# Side-chain replacements in an antibody Fv directed at human PPT2

The target was human PPT2, a lysosomal thioesterase. The site was a patch of helices and loops in which aromatic and aliphatic side chains lay among charged ones.

Target sequence: SYKPVIVVHGLFDSSYSFRHLLEYINETHPGTVVTVLDLFDGRESLRPLWEQVQGFREAVVPIMAKAPQGVHLICYSQGGLVCRALLSVMDDHNVDSFISLSSPQMGQYGDTDYLKWLFPTSMRSNLYRICYSPWGQEFSICNYWHDPHHDDLYLNASSFLALINGERDHPNATVWRKNFLRVGHLVLIGGPDDGVITPWQSSFFGFYDANETVLEMEEQLVYLRDSFGLKTLLARGAIVRCPMAGISHTAWHSNRTLYETCIEPWLS

Starting Fv: VH: QVQLVQSGAEVKKPGSSVKVSCKASGGTFSDYAISWVRQAPGQGLEYLGYIIPIFGTAKYNEKFKGRVTITADKSTSTAYMELSSLRSEDTAVYYCARGPGYSDFWEGYFDYWGQGTMVTVSS VL: DVVMTQSPLSLPVTLGQPASISCRSSQSLVYRDGNTYLYWFQQRPGQSPRRLIYKVSNRDSGVPDRFSGSGSGTDFTLKISRVEAEDVGVYYCMQGTRWPYTFGQGTKLEIK

Co-folded model of the target and the binder:
């Protein structure tokens, strides 16, 4: 009776991380077919995002084909970028709810715990030197690294994020926008206590300007130009924003209140 | 100034493995990608793969996938290349070379090379 | 893989005369950032390779100004305005734009 749910994990992650989410769905929507995609686990999640998009596309096609009434996507962290690219490149997707669970949708400009361990000083201010090179773009974190102090390098070097955001001209922009707009709802989830996504407002399509002042979604050029359909979706009433404080990055898929408030209502 | 010092020459039998080390000094190891390139006697250069130590993972030339393992030990500032299931055609000098880093990212592609490690595979 | 083709493969030159080495790629080497990651290396007998030129035309520190690089897209050239005895060796071009990164076959420069 309920639409199937497809779950896409994040960086250094695996399908096991979602066991609590699966329990919550089973309790509230019994009989729902939930598939947690078991691809690009652990360090394989560092492979270029376009490779991941291709692999996940191959995995979702048969699931969508068996569900002509539609499916839902729940996409966590880096997985939310994979899913947004999927929705752009698939002209025949049947996704109703795209649920973005603390994903760096406008990019990342923050040290990870393992980078802080290795480079206790100024790592985020220097990562652009590696990331905005052909060598760095072969790794997923560099595909969405967004240094607000080197925006010209980001715009020129990004192999992924600048393209799917329509921040750099490309021949597929119109088609990708059309495909993305086929989604029924875009559900944006995140919060100030995440601790990893930097700025946390990236999960809501906000991001830093050159002074590290956060501009919200409606202040972003990609929104104002409607580059990939955000303005159209908002005007259509299809964007849901569900911020929640008090949740750390690894707890989004294991917090019952978060599930009941932000996820459950969209799993028709 | 950066120096890359490699382990000494090795003679190996077919079917065995070799692990070549590349120790960086005179700079910050984790600041740079480390590449591995080989040169068979009288032949040109062939790219094996590279590692960016801060990410802890490597990118491999598909020609060698399944036989080559590239790793880094940040505590000793040393990168390693291990080639398994050795054949006579793997006889070559193996070089490590520095890639892009913090201070020289546009200029740092292969600006410093190790001295080379001769690996001879003979029965 | 991007195939890098050098010409000539053997280059005998009289001391003091110019030398020119061609390198052609099977695909454009212009990366999305507008840069062209094409490199030239010199390998003297018995030594590790040494980088001469990075990103088509930029000479490394300590490389004599008689060496110059030029080209765009798929066609590149290394020139030596006046060959000296110390220039003997094998010269390689390399592309760093598209994985896997690849080298040309090498050009052996010799003094007549």
């Amino acid at each position: 009776s309920y639409k199937p749910v497809i779950v896409v994990h994040g960086l250094f992650d695996s399908s096991y991380s979602f066991r609590h989410l699966l329990e919550y769905i089973n309790e509230t929507h019994p009989g729902t077919v939930v598939t947690v995609l078991d691809l690009f686990d652990g360090r394989e999640s560092l492979r270029p995002l376009w490779e991941q998009v291709q692999g996940f596309r191959e995995a979702v096609v048969p699931i969508m084909a068996k569900a002509p009434q539609g499916v839902h996507l729940i996409c966590y962290s880096q997985g939310g970028l994979v899913c947004r690219a999927l929705l752009s490149v698939m002209d025949d997707h049947n996704v109703d709810s795209f649920i973005s669970l603390s994903s760096p949708q406008m990019g990342q400009y923050g040290d990870t715990d393992y980078l802080k361990w290795l480079f206790p000083t100024s790592m985020r201010s220097n990562l652009y030197r590696i990331c905005y090179s052909p060598w760095g773009q072969e790794f997923s974190i560099c595909n969405y690294w967004h240094d607000p102090h080197h925006d010209d390098l980001y715009l020129n070097a990004s192999s992924f994020l600048a393209l799917i955001n329509g921040e750099r001209d490309h021949p597929n922009a119109t088609v990708w926008r059309k495909n993305f707009l086929r989604v029924g709802h875009l559900v944006l989830i995140g919060g100030p206590d995440d601790g990893v996504i930097t700025p946390w407002q990236s999960s809501f399509f906000g991001f830093y300007d050159a002074n590290e002042t956060v501009l919200e979604m409606e202040e972003q050029l990609v929104y104002l130009r409607d580059s990939f359909g955000l303005k159209t979706l908002l005007a259509r009433g299809a964007i849901v924003r569900c911020p929640m404080a008090g949740i750390s990055h690894t707890a989004w898929h294991s917090n019952r209140t978060l599930y009941e408030t932000c996820i459950e209502p969209w799993l028709s | 100034q950066v120096q890359l010092v490699q382990s000494g020459a090795e003679v190996k039998k077919p079917g065995s493995s070799v692990k070549v080390s590349c120790k960086a000094s005179g700079g910050t190891f984790s600041d740079y990608a480390i590449s591995w390139v080989r040169q068979a006697p009288g032949q040109g250069l062939e790219y094996l793969g590279y590692i960016i130590p801060i990410f802890g993972t490597a990118k491999y030339n598909e020609k060698f996938k399944g036989r080559v393992t590239i790793t880094a030990d940040k505590s000793t500032s040393t990168a390693y290349m291990e080639l398994s299931s050795l054949r006579s055609e793997d006889t070559a000098v193996y070089y490590c070379a520095r890639g892009p880093g913090y201070s020289d990212f546009w200029e740092g592609y292969f600006d410093y090379w190790g001295q080379g490690t001769m690996v001879t595979v003979s029965s | 893989d991007v195939v890098m083709t050098q010409s000539p493969l053997s280059l005998p030159v009289t001391l003091g005369q110019p030398a020119s080495i061609s390198c052609r790629s099977s695909q454009s080497l212009v990366y999305r950032d507008g840069n062209t990651y094409l490199y030239w290396f010199q390998q003297r007998p018995g030594q590790s390779p040494r980088r001469l030129i990075y990103k088509v035309s930029n000479r490394d520190s300590g490389v004599p100004d008689r060496f110059s690089g030029s080209g765009s897209g798929t066609d590149f050239t290394l020139k030596i305005s006046r060959v000296e005895a110390e220039d003997v060796g094998v010269y390689y071009c390399m592309q760093g734009t598209r994985w896997p990164y690849t080298f040309g076959q090498g050009t052996k420069l010799e003094i007549k």

Heavy- and light-chain residues carry the prefixes H: and L:, target residues have none, and numbering is sequential along each chain. All structures and outcomes were computed, and none was tested experimentally. Each variant was made from the baseline, the best design up to that point.

## H:Ile54Val/H:Thr57Trp

In CDR-H2, H:Ile54 lay against Phe119 and Met123, and H:Thr57 against Leu46 and Phe139. With both replaced, predicted binding was on par with the baseline, which was retained.

The tryptophan reached Arg47, Glu138 and Phe139, while the valine only grazed Trp117. The pose shifted, and H:Tyr50 lost Trp135 and Phe139, so gains and losses may have cancelled.

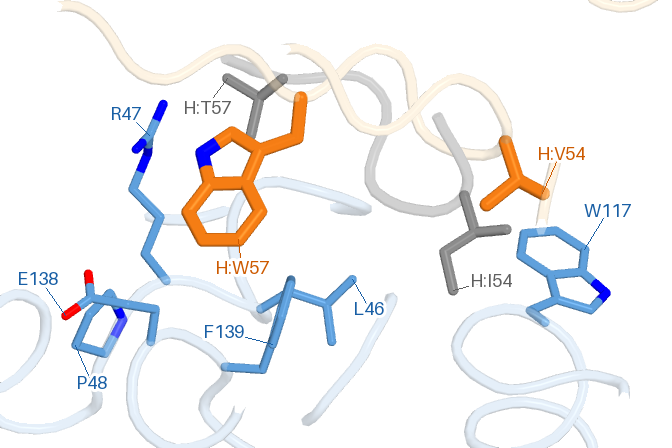
H:Ile54Val/H:Thr57Trp near Arg47, Trp117 and Phe139, with the old binder laid onto the new pose, old side chains gray, new ones orange and target residues blue. Each close-up shows one of several predicted models, with close polar atoms joined by dashes; the text goes by what most predictions agree on, which may be fewer bonds.

## H:Ser30Thr/H:Tyr102Phe/L:Arg98His

H:Tyr102, in CDR-H3, contacted Met123, Asn126, Arg129 and Ile130, with a backbone hydrogen bond to Arg129. H:Ser30 in CDR-H1 and L:Arg98 in CDR-L3 had no stable partners. This variant was a weaker predicted hit and was dropped.

The phenylalanine merely brushed Ile130, the other new residues stayed unengaged, and L:Asp33 lost Asn156 and Ala157. Packing seemed to have been surrendered without compensation.

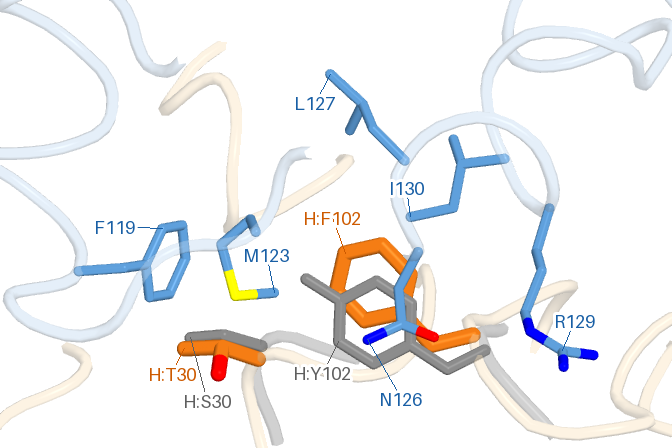
H:Tyr102Phe and H:Ser30Thr, with Met123, Asn126, Arg129 and Ile130.

## H:Phe55Asp

H:Phe55, in CDR-H2, rested on Phe139, Ile141 and Cys142, and its backbone hydrogen-bonded to Arg43. Aspartate here gave a far looser binder in the model and was rejected.

No reliable pose emerged. Putting a carboxylate against a nonpolar patch probably both sacrificed the ring's packing and imposed a desolvation cost.

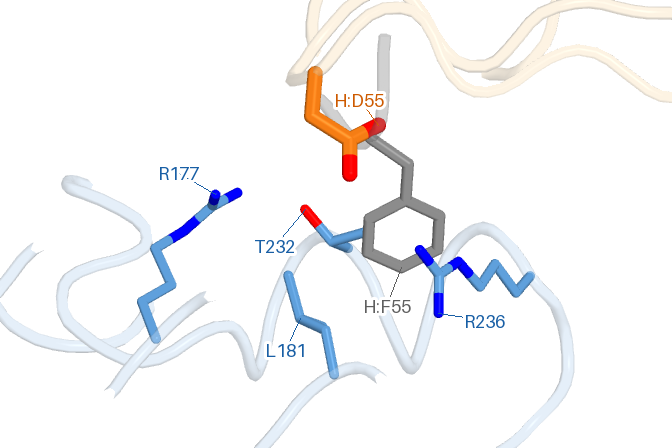
H:Phe55Asp, with the old binder laid onto the new pose and Arg177, Leu181, Thr232 and Arg236 drawn.

## H:Tyr102Phe/L:Arg98His

H:Tyr102 still lay along the stretch from Met123 to Ile130, and L:Arg98 had no lasting contact. Replacing just these two was predicted to favor complex formation, and the variant became the baseline.

The pose shifted, and H:Phe102 settled among Phe119, Trp135 and Phe139, plausibly a good home for a ring without a hydroxyl. H:Phe55 gained Leu46 and L:Arg32 bonded to the Asn156 backbone, although H:Tyr50 lost its bond to Trp135. L:His98 remained unengaged, but its contribution was not isolated. The earlier triple differed only by H:Ser30Thr, which implicated that replacement in a way its contacts did not explain.

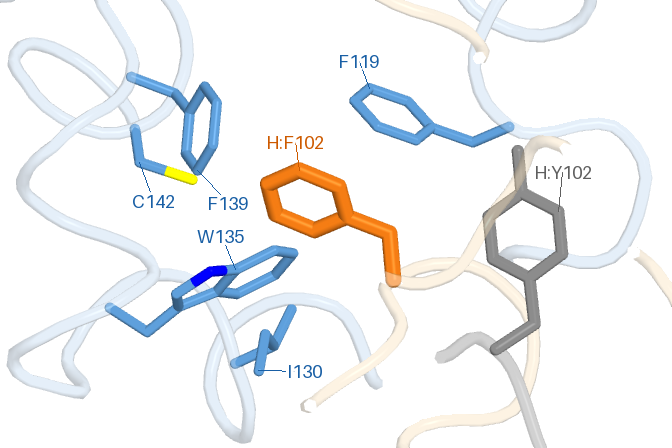
H:Tyr102Phe among Phe119, Trp135 and Phe139, with the old binder laid onto the new pose.

## H:Gly56Asp/H:Phe102Tyr

H:Gly56, in CDR-H2, just reached Arg43, while H:Phe102 occupied the aromatic cluster. The pair probably reduced predicted binding, and the baseline stood.

The aspartate formed a salt bridge with Arg43, but the pose shifted and the tyrosine returned toward Met123 and Asn126. Leaving Trp135 and Phe139 may have cost more than the ion pair supplied.

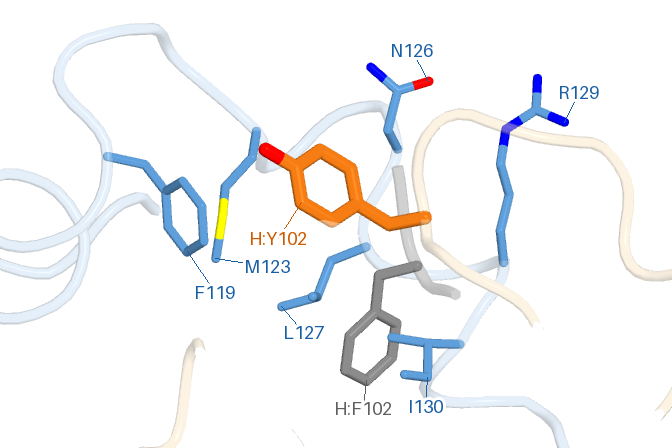
H:Phe102Tyr near Phe119, Met123, Asn126 and Arg129, with the old binder laid onto the new pose.

## L:Lys55Glu

L:Lys55, in CDR-L2, made no persistent contact with PPT2. Reversing its charge gave a poorer predicted binder, which was set aside.

The glutamate found no partner either, and H:Ala33 lost Trp135. The effect may have been indirect, since local contacts offered no explanation.

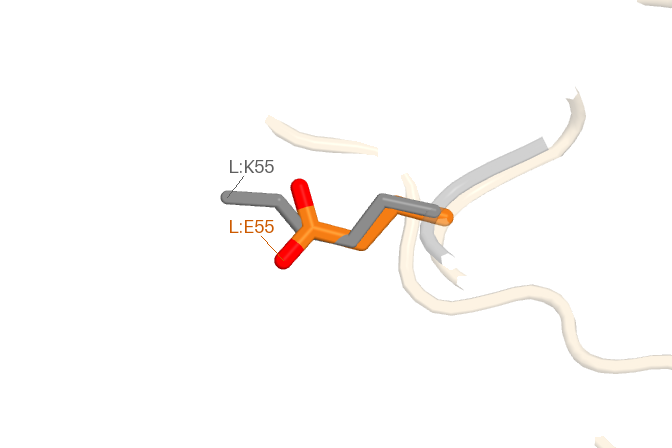
L:Lys55Glu, with no target residue close enough to draw.

## H:Phe102Tyr/H:Ser103Asp

H:Phe102 contacted Phe119, Trp135 and Phe139, and its neighbor H:Ser103 skimmed Thr121. The variant was probably a weaker hit in the model and was not kept.

The aspartate only grazed Arg129, without a salt bridge. The pose shifted, the tyrosine resumed its starting contacts, and H:Phe55 lost Leu46 and Leu118. This again suggested that the hydroxyl steered the ring out of the cluster.

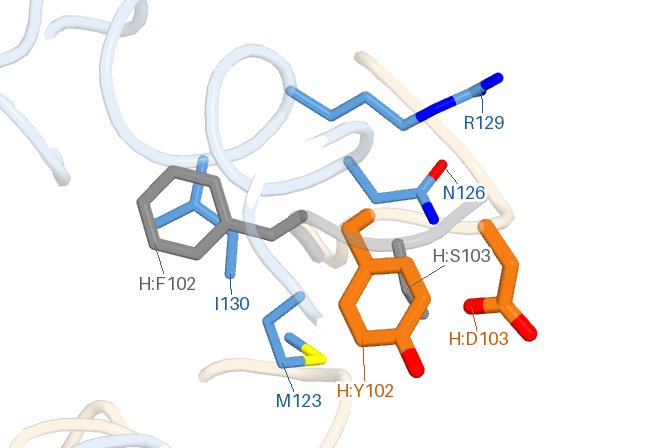
H:Phe102Tyr/H:Ser103Asp near Met123, Asn126, Arg129 and Ile130, with the old binder laid onto the new pose.

## H:Thr57Ile

In the baseline, H:Thr57 made only glancing contact with Arg43 and Phe139. Isoleucine produced a tighter predicted binder and was carried forward.

The new side chain leaned on Leu46. It kept threonine's β-branching while exchanging the hydroxyl for hydrocarbon, which likely suited this aliphatic neighbor.

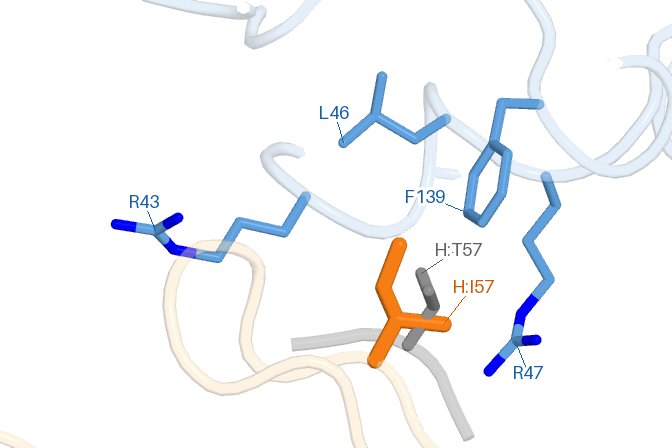
H:Thr57Ile beside Arg43, Leu46, Arg47 and Phe139.

## H:Pro100Leu

H:Pro100, in CDR-H3, sat against Trp135. Leucine was predicted to disfavor complex formation strongly, so proline stayed.

The leucine still touched Trp135, but H:Ala33 and H:Tyr50 no longer did. Proline's compact ring and restricted backbone may have let those neighbors close around the indole.

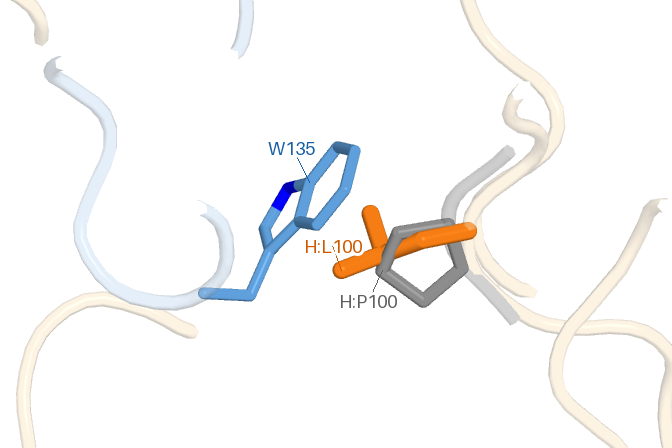
H:Pro100Leu beside Trp135.

## H:Ile57Thr/H:Phe102Trp

H:Ile57 contacted Leu46, while H:Phe102 lay among Phe119, Ile130, Trp135 and Phe139, its backbone bonded to Ser122. Together the replacements sharply reduced predicted binding and were discarded.

The threonine had no stable contact, and the tryptophan kept the same nonpolar neighbors but lost the hydrogen bond. Undoing the isoleucine gain likely explained part of the drop, leaving the larger ring's share uncertain.

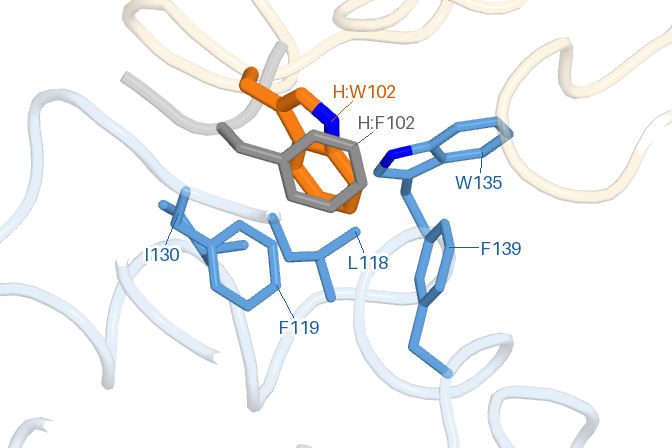
H:Phe102Trp among Phe119, Ile130, Trp135 and Phe139.

## H:Asp31Tyr/H:Tyr50Trp/L:Gly96Ala/L:Tyr101Trp

H:Asp31 in CDR-H1 brushed Pro120 and Thr121, and H:Tyr50 in CDR-H2 rested on Trp135. In CDR-L3, L:Gly96 grazed Pro134 and L:Tyr101 grazed Trp135. The combination gave a better predicted binder and became the baseline.

H:Tyr31 hydrogen-bonded to the Trp117 backbone and lay against Leu118 and Pro120. H:Trp50 spanned Trp135 and Phe139, and L:Trp101 engaged Trp135 more fully, while L:Ala96 still scarcely reached Pro134. Larger aromatics plausibly covered more nonpolar surface, though no single replacement could be credited.

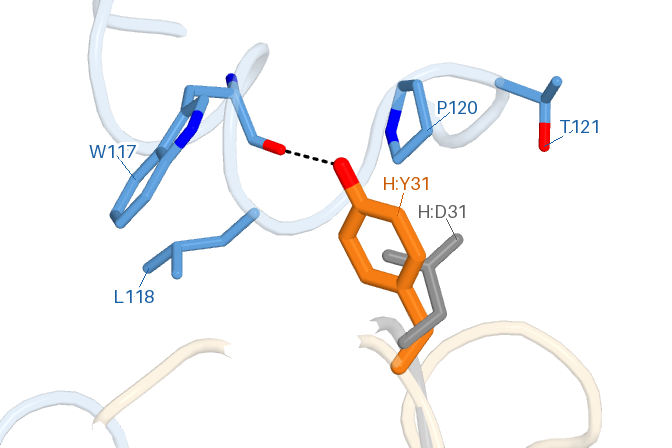
H:Asp31Tyr near Trp117, Leu118, Pro120 and Thr121.

## H:Ile54Met/L:Arg59Leu

H:Ile54 now touched Trp117 and bonded through its backbone to Arg43, whereas L:Arg59 in CDR-L2 had no steady partner. This was a comparable predicted hit, leaving the baseline unchanged.

Methionine preserved both interactions, and the leucine stayed unengaged. A different nonpolar side chain could apparently do the same job against Trp117.

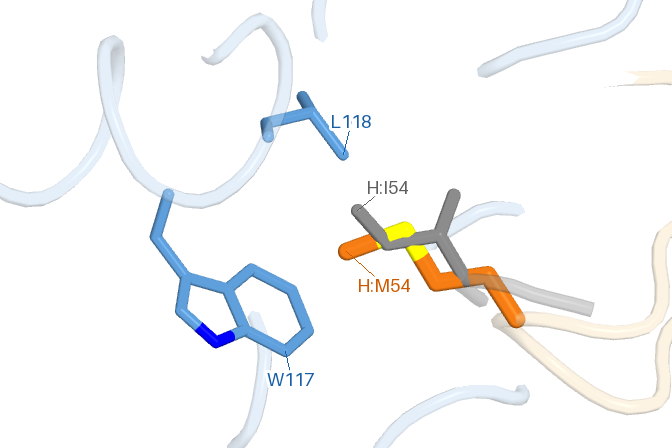
H:Ile54Met beside Trp117 and Leu118.

## H:Ser103Thr

H:Ser103, in CDR-H3, had no consistent contact in this baseline. The threonine variant was computed to bind about as tightly and was not adopted.

Threonine reached Pro120, and H:Trp106 gained Met123 and Asn126. However, H:Tyr31 lost Pro120 and other packing lapsed, suggesting that contacts had simply been redistributed.

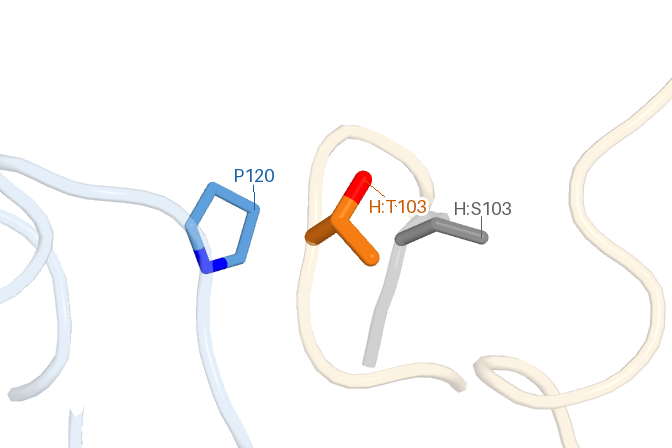
H:Ser103Thr beside Pro120.

## H:Ile54Met/H:Lys59Arg/L:Trp101Tyr

H:Ile54 engaged Trp117 and Arg43, H:Lys59 in CDR-H2 formed a salt bridge with Glu138, and L:Trp101 lay against Trp135. The replacements left predicted complex formation essentially unaffected, and the baseline held.

Methionine and arginine kept their predecessors' interactions, while tyrosine touched Trp135 only lightly. L:Trp101 therefore seemed dispensable, unless the other changes compensated.

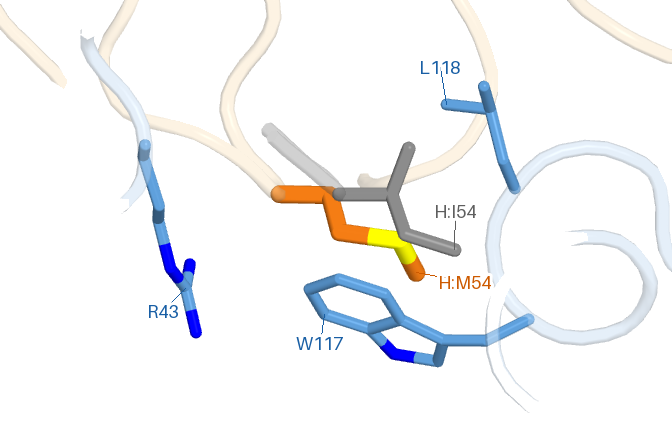
H:Ile54Met near Arg43, Trp117 and Leu118.

## H:Ile57Leu

H:Ile57 by now contacted Arg43, Leu46 and Arg47. Its isomer did essentially nothing to predicted binding, so isoleucine remained.

Leucine lay against Arg47 and Phe139, and H:Ile54 lost its bond to Arg43. The position appeared to accept either aliphatic shape.

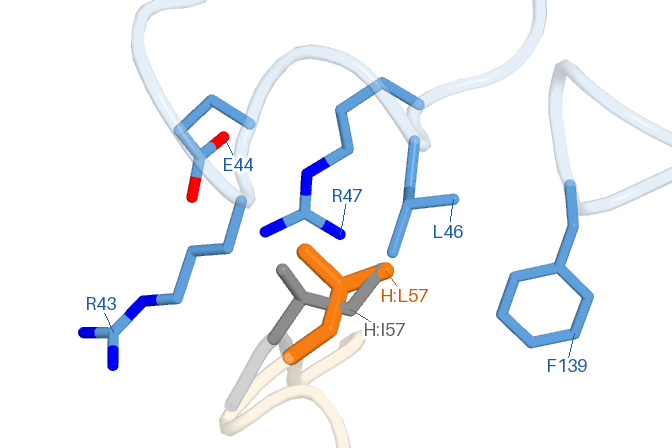
H:Ile57Leu near Arg43, Leu46, Arg47 and Phe139.

## The final design and what the predictions favored

The best design combined H:Asp31Tyr/H:Tyr50Trp/H:Thr57Ile/H:Tyr102Phe with L:Gly96Ala/L:Arg98His/L:Tyr101Trp. It was predicted to bind far better than the starting Fv, with a confidently modelled interface.

Final Fv: VH: QVQLVQSGAEVKKPGSSVKVSCKASGGTFSYYAISWVRQAPGQGLEYLGWIIPIFGIAKYNEKFKGRVTITADKSTSTAYMELSSLRSEDTAVYYCARGPGFSDFWEGYFDYWGQGTMVTVSS VL: DVVMTQSPLSLPVTLGQPASISCRSSQSLVYRDGNTYLYWFQQRPGQSPRRLIYKVSNRDSGVPDRFSGSGSGTDFTLKISRVEAEDVGVYYCMQATHWPWTFGQGTKLEIK

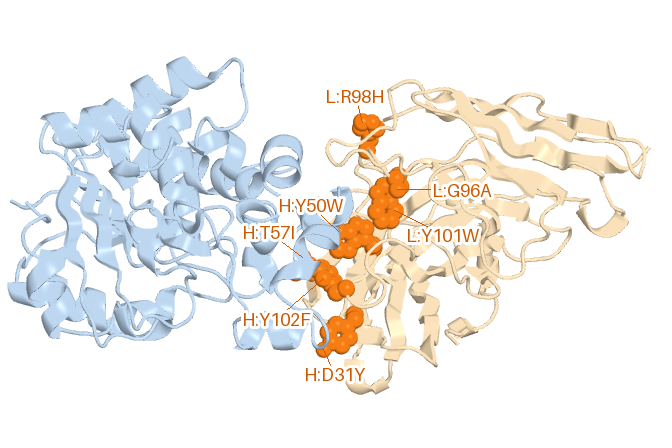
The final complex, with PPT2 pale blue, the Fv pale orange and side chains differing from the start as orange spheres.

The predictions favored a nonpolar enclosure around Trp135 and Phe139, built from phenylalanines at H:55 and H:102, proline at H:100, and aromatics at H:50 and L:101. Around it, they favored isoleucine or leucine at H:57 and, as part of a combined change, tyrosine at H:31. Isoleucine or methionine served at H:54, and lysine or arginine at H:59 paired with Glu138.

They argued most clearly against aspartate at H:55 and leucine at H:100, and also against glutamate at L:55 and threonine at H:30, even though neither steadily touched the target. Tyrosine or tryptophan at H:102 looked less suitable, although each was tried only alongside other replacements. Overall, the model favored preserving the aromatic core, and an added salt bridge or peripheral contact was not enough when packing was lost elsewhere.